# Side-chain swaps in a minibinder against a MafI family immunity protein

The target was a MafI family immunity protein from Actinomycetes.

Target sequence: MDAVEYTAEIKELLEESLISTPSVAVDVRDLLVAGEFSLAFDTMCSWIYEDELPISSDFYERLVRLSEDLGSHDLITLMHELVTG

Starting minibinder sequence: YEEYRMLRKLEKILEEVDEGDPSDKELDKYQKEIRKILKAIKKKSEEADDEDDKEFYAYLRFFARRLYRRIQDKRREFRRERRRRRRRRRRR

None of these binders was made or assayed, and all structures and binding effects are predictions.

(1) K39L, in binder helix 2, was predicted to stabilize the complex. The lysine had formed a salt bridge with target Asp30 and rested against Ala34, whereas the leucine lay against target Val33 and Ala34. This small nonpolar patch apparently rewarded a hydrophobic partner more than the neighboring acid rewarded a charge. The variant became the template, the running best design on which further swaps were made.

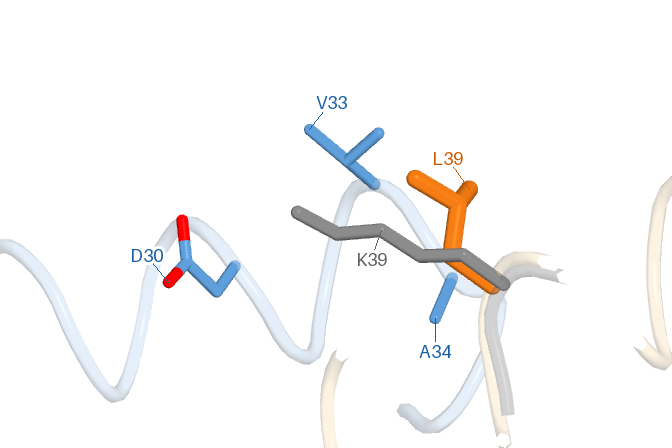
Binder swap K39L, with the old side chain in gray, the new one in orange and target Asp30, Val33 and Ala34 in blue. Only one of the repeated predictions is pictured each time, with dashes for its possible hydrogen bonds; only those that persist from model to model count as bonds in the text.

(2) R35Y, one turn earlier in helix 2, ranked far lower than the template. Binder Arg35 had lain along target Asp27 and Leu31, pairing its charge with Asp27 and Asp30. The tyrosine leaned on Asp30 and Ala34 without those salt bridges, and binder Leu39 lost contact with target Val33. Beyond removing a charge, the bulky ring may have disturbed the local fit.

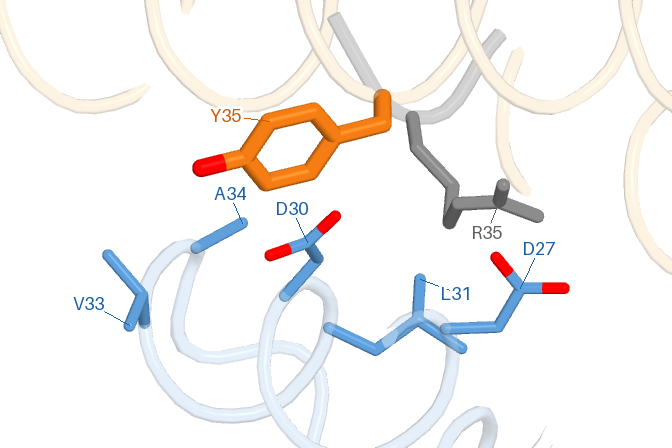
Binder swap R35Y beside target Asp27, Asp30, Leu31, Val33 and Ala34.

(3) With L38Y+R69F, computed binding went down sharply. In the template, Leu38 of helix 2 touched target Glu36, while Arg69 of helix 3 lay against target Leu39 and paired with Asp42. The variant could not be placed reliably on the target, so its contacts offered no explanation, and neither swap could be blamed alone.

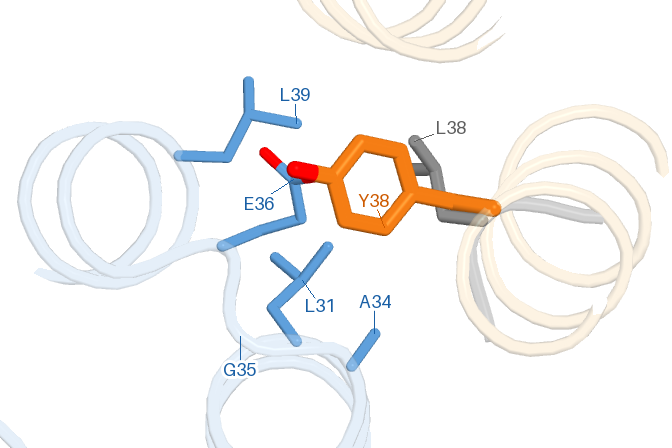
Binder swap L38Y near target Leu31, Glu36 and Leu39, with the variant laid onto the template's pose.

(4) R35K+L38M+R61F underperformed by a wide margin in silico. Binder Lys35 kept the salt bridges to target Asp27 and Asp30, but binder Met38 only grazed target Leu31 and Glu36. In helix 3, Phe61 rested on target Ala34 and Glu36 in place of the arginine's salt bridge to Glu36. Covering a carboxylate while removing its partner was a plausible cost, although the swaps were not separated.

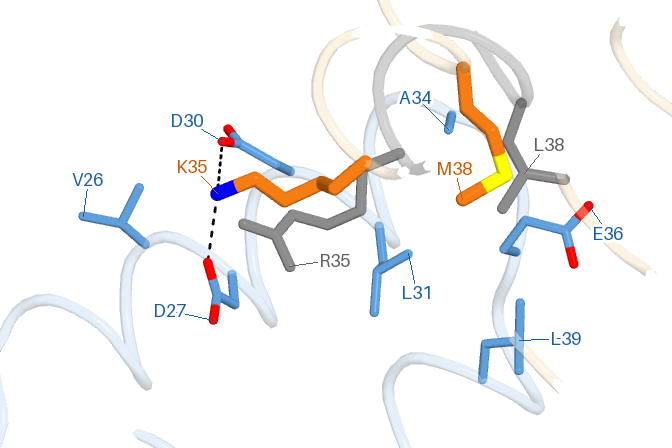
Binder swaps R35K and L38M with target Asp27, Asp30, Leu31 and Glu36.

(5) D28R+R35Y+Y68V was predicted to be deleterious. In binder helix 2, Arg28 turned a like-charge approach to target Asp27 into a salt bridge, while Tyr35 touched target Asp27 and Leu31 without the former ion pairs. In helix 3, Val68 retained the contact with target Leu39 but, unlike the tyrosine it replaced, did not reach Leu31. Any gain from the new charge pair seemed to be outweighed by the other swaps.

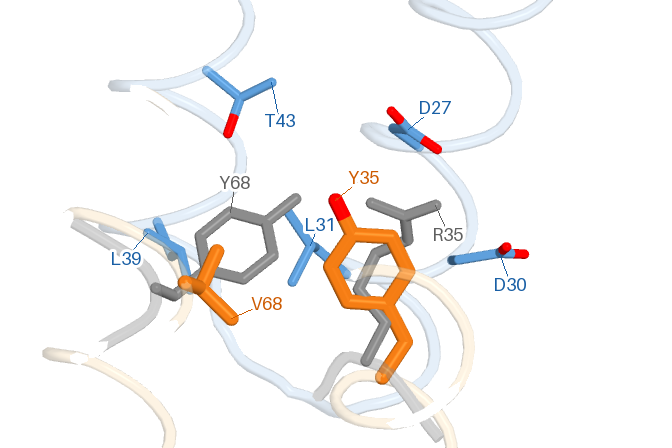
Binder swaps R35Y and Y68V among target Asp27, Asp30, Leu31 and Leu39.

(6) L38F was predicted to be neutral, and the template was retained. The phenylalanine extended the leucine's contact with target Glu36 to target Leu31 and Leu39, and binder Arg61 gained a hydrogen bond to the backbone of target Ala34. Binder Arg65, however, no longer lay against Glu36. The site appeared to accept a larger hydrophobic group without profiting from it.

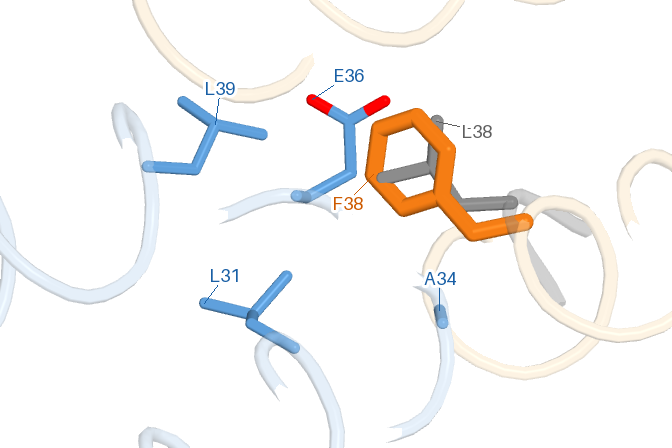
Binder swap L38F with target Leu31, Ala34, Glu36 and Leu39.

(7) R65H+Y68A+R87Y, all in helix 3, was predicted to destabilize the complex severely. Binder His65 touched target Leu39 and offered Glu36 a hydrogen bond instead of a salt bridge. Binder Ala68 still met target Leu39 but fell short of Leu31, and binder Tyr87 found no lasting partner where the arginine had brushed target Glu52. Elsewhere, binder Arg35 lost its ion pair with target Asp30. As in step 5, shrinking Tyr68 removed a ring that spanned both target leucines, a likely contributor that was never tested alone.

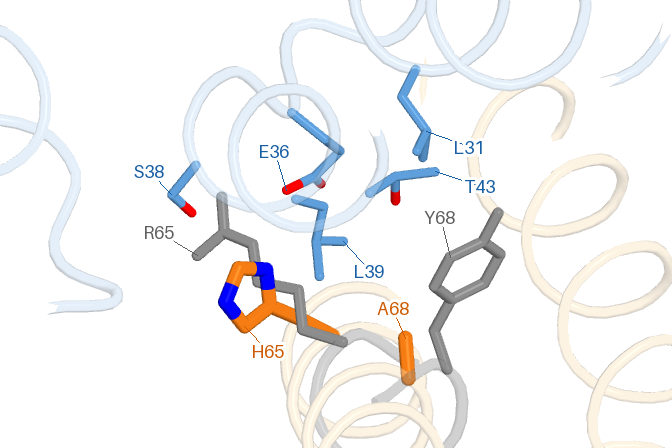
Binder swaps R65H and Y68A with target Leu31, Glu36, Ser38 and Leu39.

(8) L38H ranked lower than the template. The histidine touched target Leu39 as well as Glu36, and binder Arg65 again lost its packing against Glu36. Because phenylalanine had caused the same loss without penalty, the more polar imidazole, a poorer match for a leucine surface, was the likelier cause.

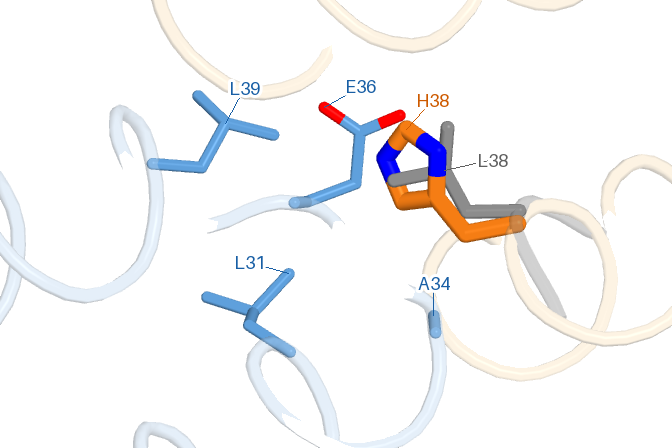
Binder swap L38H beside target Leu31, Ala34, Glu36 and Leu39.

(9) After L39R, computed binding went down. The arginine restored a salt bridge to target Asp30 and stayed against Ala34, but gave up the leucine's contact with Val33. It thus behaved much like the original lysine, which strengthened the inference that covering the nonpolar patch mattered more here than pairing with the acid. An exposed salt bridge often yields little, since both charges are already well solvated by water.

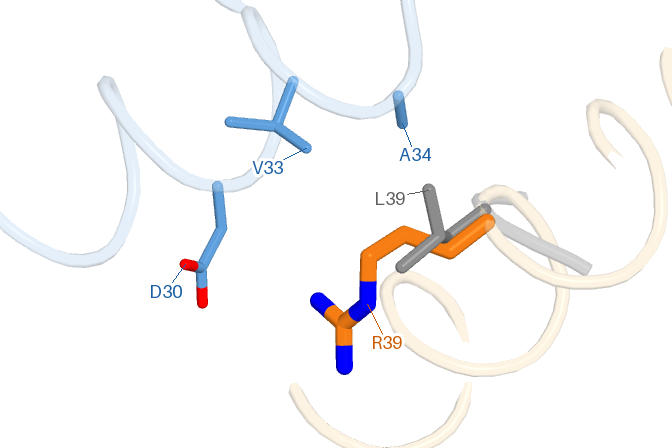
Binder swap L39R with target Asp30, Val33 and Ala34.

(10) R69E+R79A+R83S, spread along helix 3, underperformed the template in silico. Binder Glu69 remained against target Leu39 but could not pair with Asp42. Binder Ala79 touched only target Glu50, forfeiting the arginine's contact with Trp47 and its salt bridge to Asp51. Binder Ser83 no longer donated a hydrogen bond to the backbone of target Glu50. Although binder Arg87 picked up target Glu52, stripping so much positive charge from a helix facing an acidic surface was probably too costly.

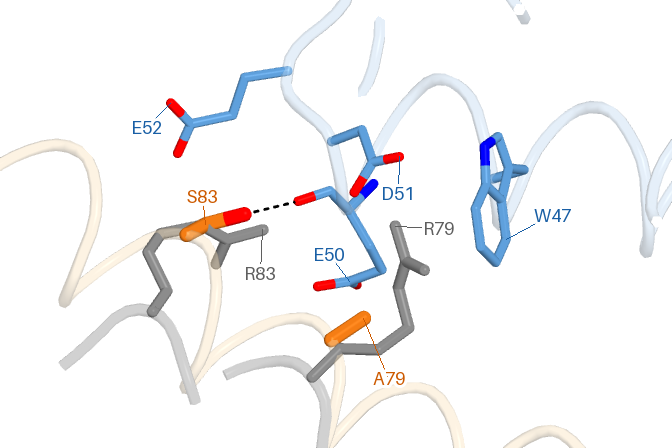
Binder swaps R83S and R79A near target Trp47, Glu50, Asp51 and Glu52.

(11) R69D+R76T was predicted to be deleterious. Binder Asp69 placed a negative charge beside target Asp42, where the arginine had supplied a complementary one. Further along helix 3, Thr76 merely skimmed target Ser46, whereas Arg76 had paired with target Glu50. The hydrogen bond from binder Gln72 to target Thr43 also disappeared. This step and the previous one both put an acid at position 69, which pointed to charge reversal there as a liability without isolating it.

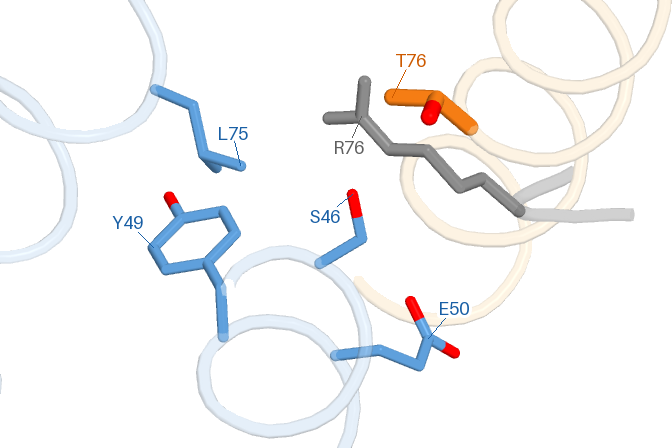
Binder swap R76T with target Ser46, Tyr49 and Glu50.

(12) The combination L39M+Q72T+R80Y ranked lower. Binder Met39 preserved the contacts with target Val33 and Ala34 and also reached Asp30. In helix 3, neither Thr72 nor Tyr80 engaged the target consistently, so the glutamine's hydrogen bond to target Thr43 and the arginine's salt bridge to Glu50 were lost. Binder Arg79 also came away from target Trp47. These losses seemed a likelier cause than the conservative swap in helix 2.

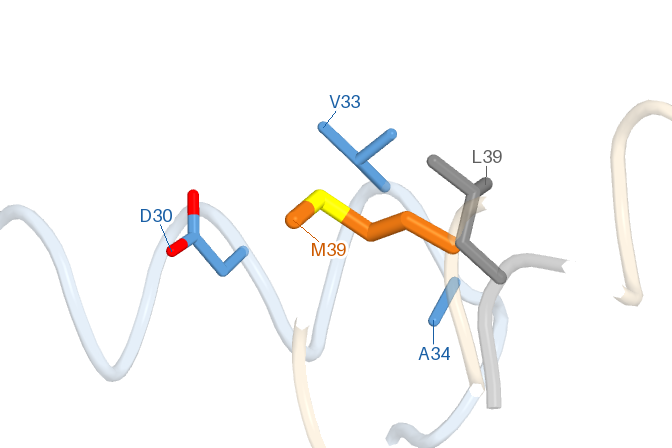
Binder swap L39M beside target Asp30, Val33 and Ala34.

(13) K42E+R79Y was predicted to destabilize the complex. Lys42 of binder helix 2 had rested on target Ala34 and Gly35, while the glutamate scarcely reached Ala34. Binder Tyr79 made only glancing contact with target Trp47 and Glu50 and could not replace the salt bridge to Asp51. Both swaps loosened the packing and made the binder less positive toward an acidic target, and either effect could have contributed.

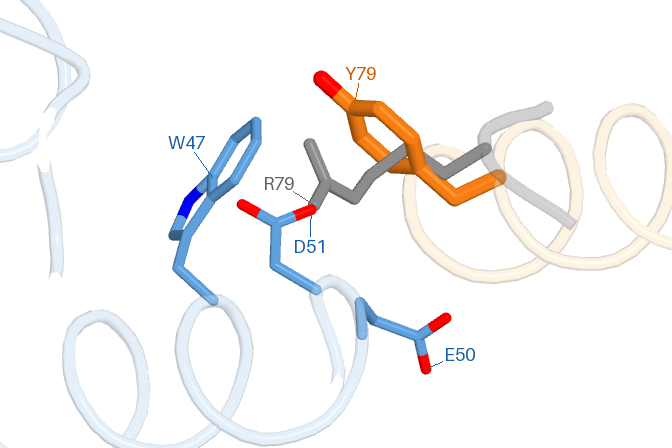
Binder swap R79Y with target Trp47, Glu50 and Asp51.

(14) R65Q+Q72L+R76S outperformed the template in silico. Binder Gln65 exchanged the salt bridge to target Glu36 for a hydrogen bond and lay against both Glu36 and target Leu39. Binder Leu72 gave up a hydrogen bond to target Thr43 but settled across Asp42, Thr43 and Ser46. Binder Ser76 touched target Glu50 without the former ion pair, and binder Arg61 and Arg87 gained polar contacts with the backbone of target Gly35 and with Glu52, respectively. Broader packing in the middle of helix 3 may have outweighed the lost charges, though no single swap could be credited. All three were carried into the new template.

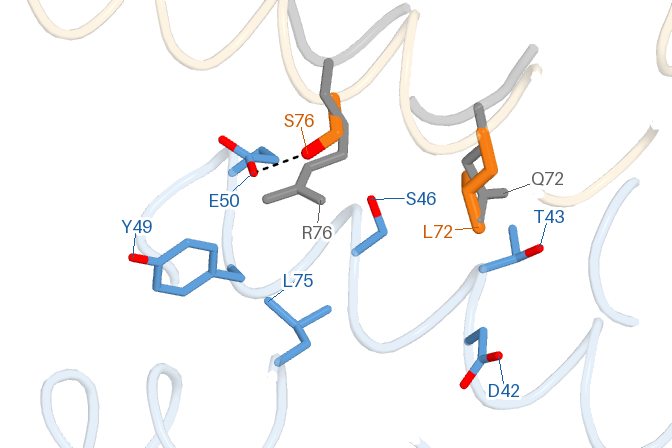
Binder swaps Q72L and R76S along target Asp42, Thr43, Ser46 and Glu50.

(15) K32Q, in helix 2, left computed binding essentially unchanged. Neither the lysine nor the glutamine held a persistent contact with the target in this background, so there was presumably little to gain or lose. The template kept Lys32.

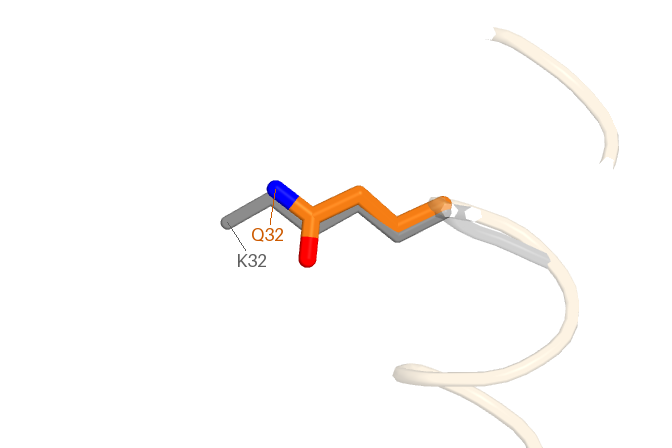
Binder swap K32Q, with no target residue near enough to be drawn.

(16) R80Y+R83P ranked below the template. Binder Arg80 had paired with target Glu50, and binder Arg83 had engaged the Glu50 backbone as well as the charges of Glu50 and Glu52. Neither replacement stayed in contact with the target, and binder Arg87 lost its salt bridge to Glu52. Proline, which lacks a backbone amide hydrogen, may also have distorted this part of helix 3.

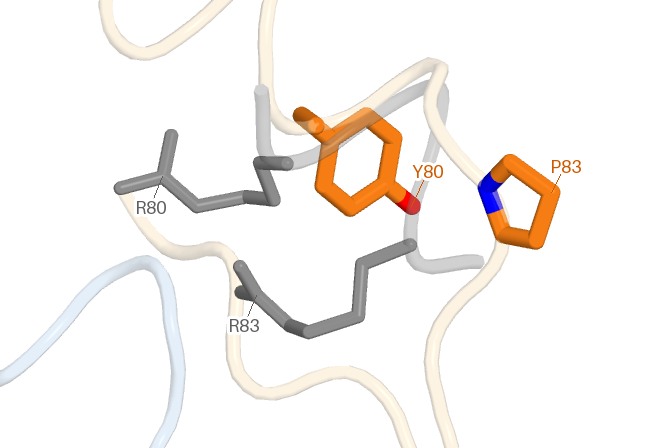
Binder swaps R83P and R80Y, with the old binder laid onto the new pose and no target residue near enough to be drawn.

(17) R35A+K42L was predicted to be beneficial. Binder Ala35 abandoned the salt bridges to target Asp27 and Asp30 and only brushed Asp30, Leu31 and Ala34, while binder Leu42 maintained the lysine's contact with Ala34. Nearby, binder Lys32 now paired with target Asp27, and both it and binder Asp28 formed hydrogen bonds to target Ser23. The small alanine may have allowed this part of helix 2 to engage, and leucine plausibly suited the nonpolar Ala34, but their effects were not separated. Both swaps entered the template.

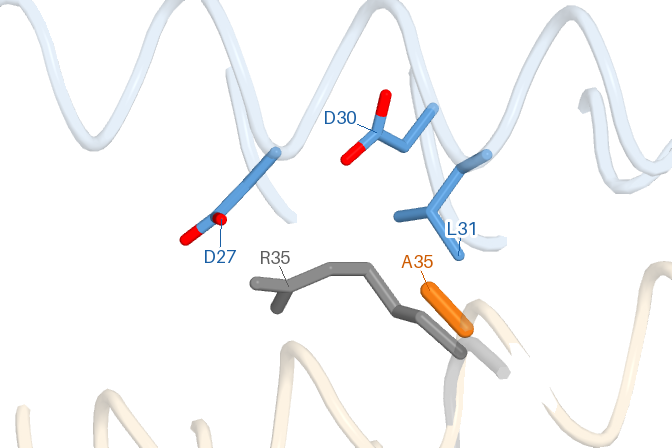
Binder swap R35A facing target Asp27, Asp30 and Leu31.

(18) K32Y ranked level with the template and was not adopted. The tyrosine lay against target Val26 in place of the lysine's hydrogen bond to Ser23 and salt bridge to Asp27. Meanwhile, binder Lys36 paired with target Asp30, and binder Tyr68 formed a hydrogen bond to target Asp27. The gains and losses appeared to cancel.

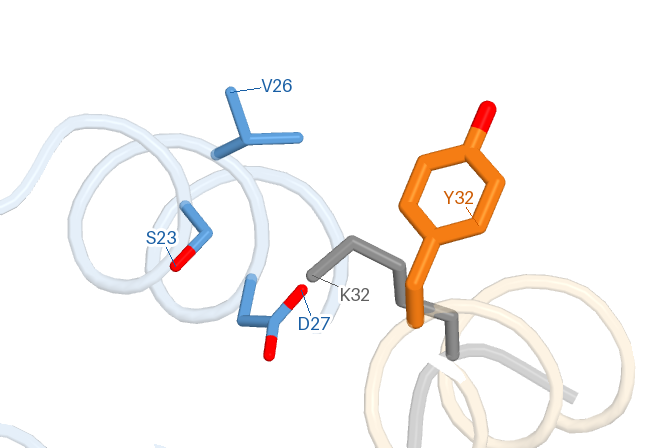
Binder swap K32Y with target Ser23, Val26 and Asp27.

(19) With A35I+R83K, computed binding went down. Binder Ile35 made fuller contact than alanine, resting on target Asp27, Asp30 and Leu31, but binder Asp28 lost its hydrogen bond to target Ser23. Binder Lys83 paired with target Glu81 instead of holding the side chain and backbone of Glu50. Binder Arg75 also left target Trp47, and binder Ser76 lost its hydrogen bond to target Ser46. Either the added bulk at position 35 or the altered anchoring at position 83 could have shifted the helices.

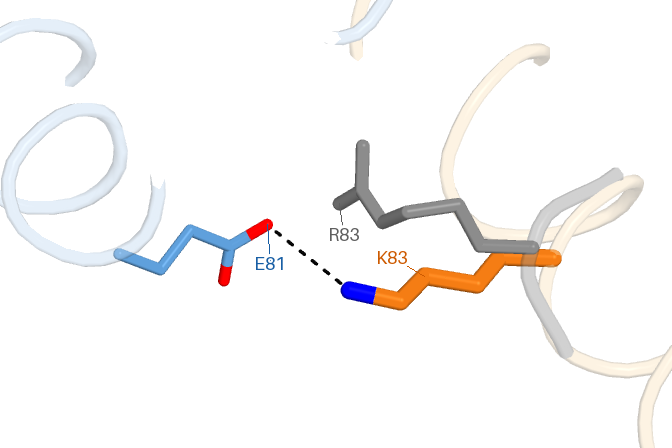
Binder swap R83K and target Glu81, with the old binder laid onto the new pose.

The best design overall was the template from step 17, which carried R35A+K39L+K42L+R65Q+Q72L+R76S. It ranked far higher than the starting design, and its interface was predicted with confidence.

Final minibinder sequence: YEEYRMLRKLEKILEEVDEGDPSDKELDKYQKEIAKILLAILKKSEEADDEDDKEFYAYLRFFAQRLYRRILDKRSEFRRERRRRRRRRRRR

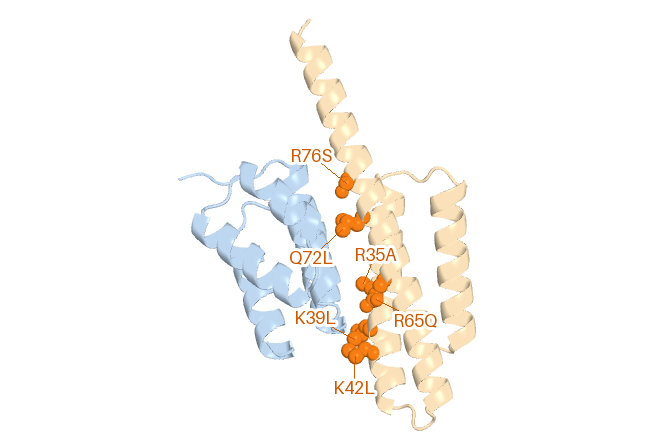
The whole final complex, with the target in pale blue, the binder in pale orange and the side chains that differ from the start as orange spheres.

Taken together, the predictions favored a binder that covered the nonpolar patches of this acidic target and kept positive charge at selected sites. On helix 2, they preferred leucine to lysine or arginine at position 39, opposite target Val33 and Ala34, and accepted leucine or phenylalanine at position 38. A small residue at position 35 was favored in combination with leucine at 42, with binder Lys32 taking over target Asp27. On helix 3, the favored arrangement placed Tyr68 across target Leu31 and Leu39, and Leu72 against target Asp42, Thr43 and Ser46, together with neutral polar residues at positions 65 and 76. It retained arginines at position 61 for target Glu36, at 69 for Asp42, and at 79, 80 and 83 for the region around Trp47, Glu50 and Asp51.

The predictions disfavored tyrosine at binder position 35, histidine at 38 and a positive charge at 39, each shown by a single swap. On the weaker evidence of combined swaps, they also argued against shrinking Tyr68, placing acids at positions 42 or 69, introducing proline at 83, and trading the arginines at 61, 69, 79 or 80 for aromatic rings.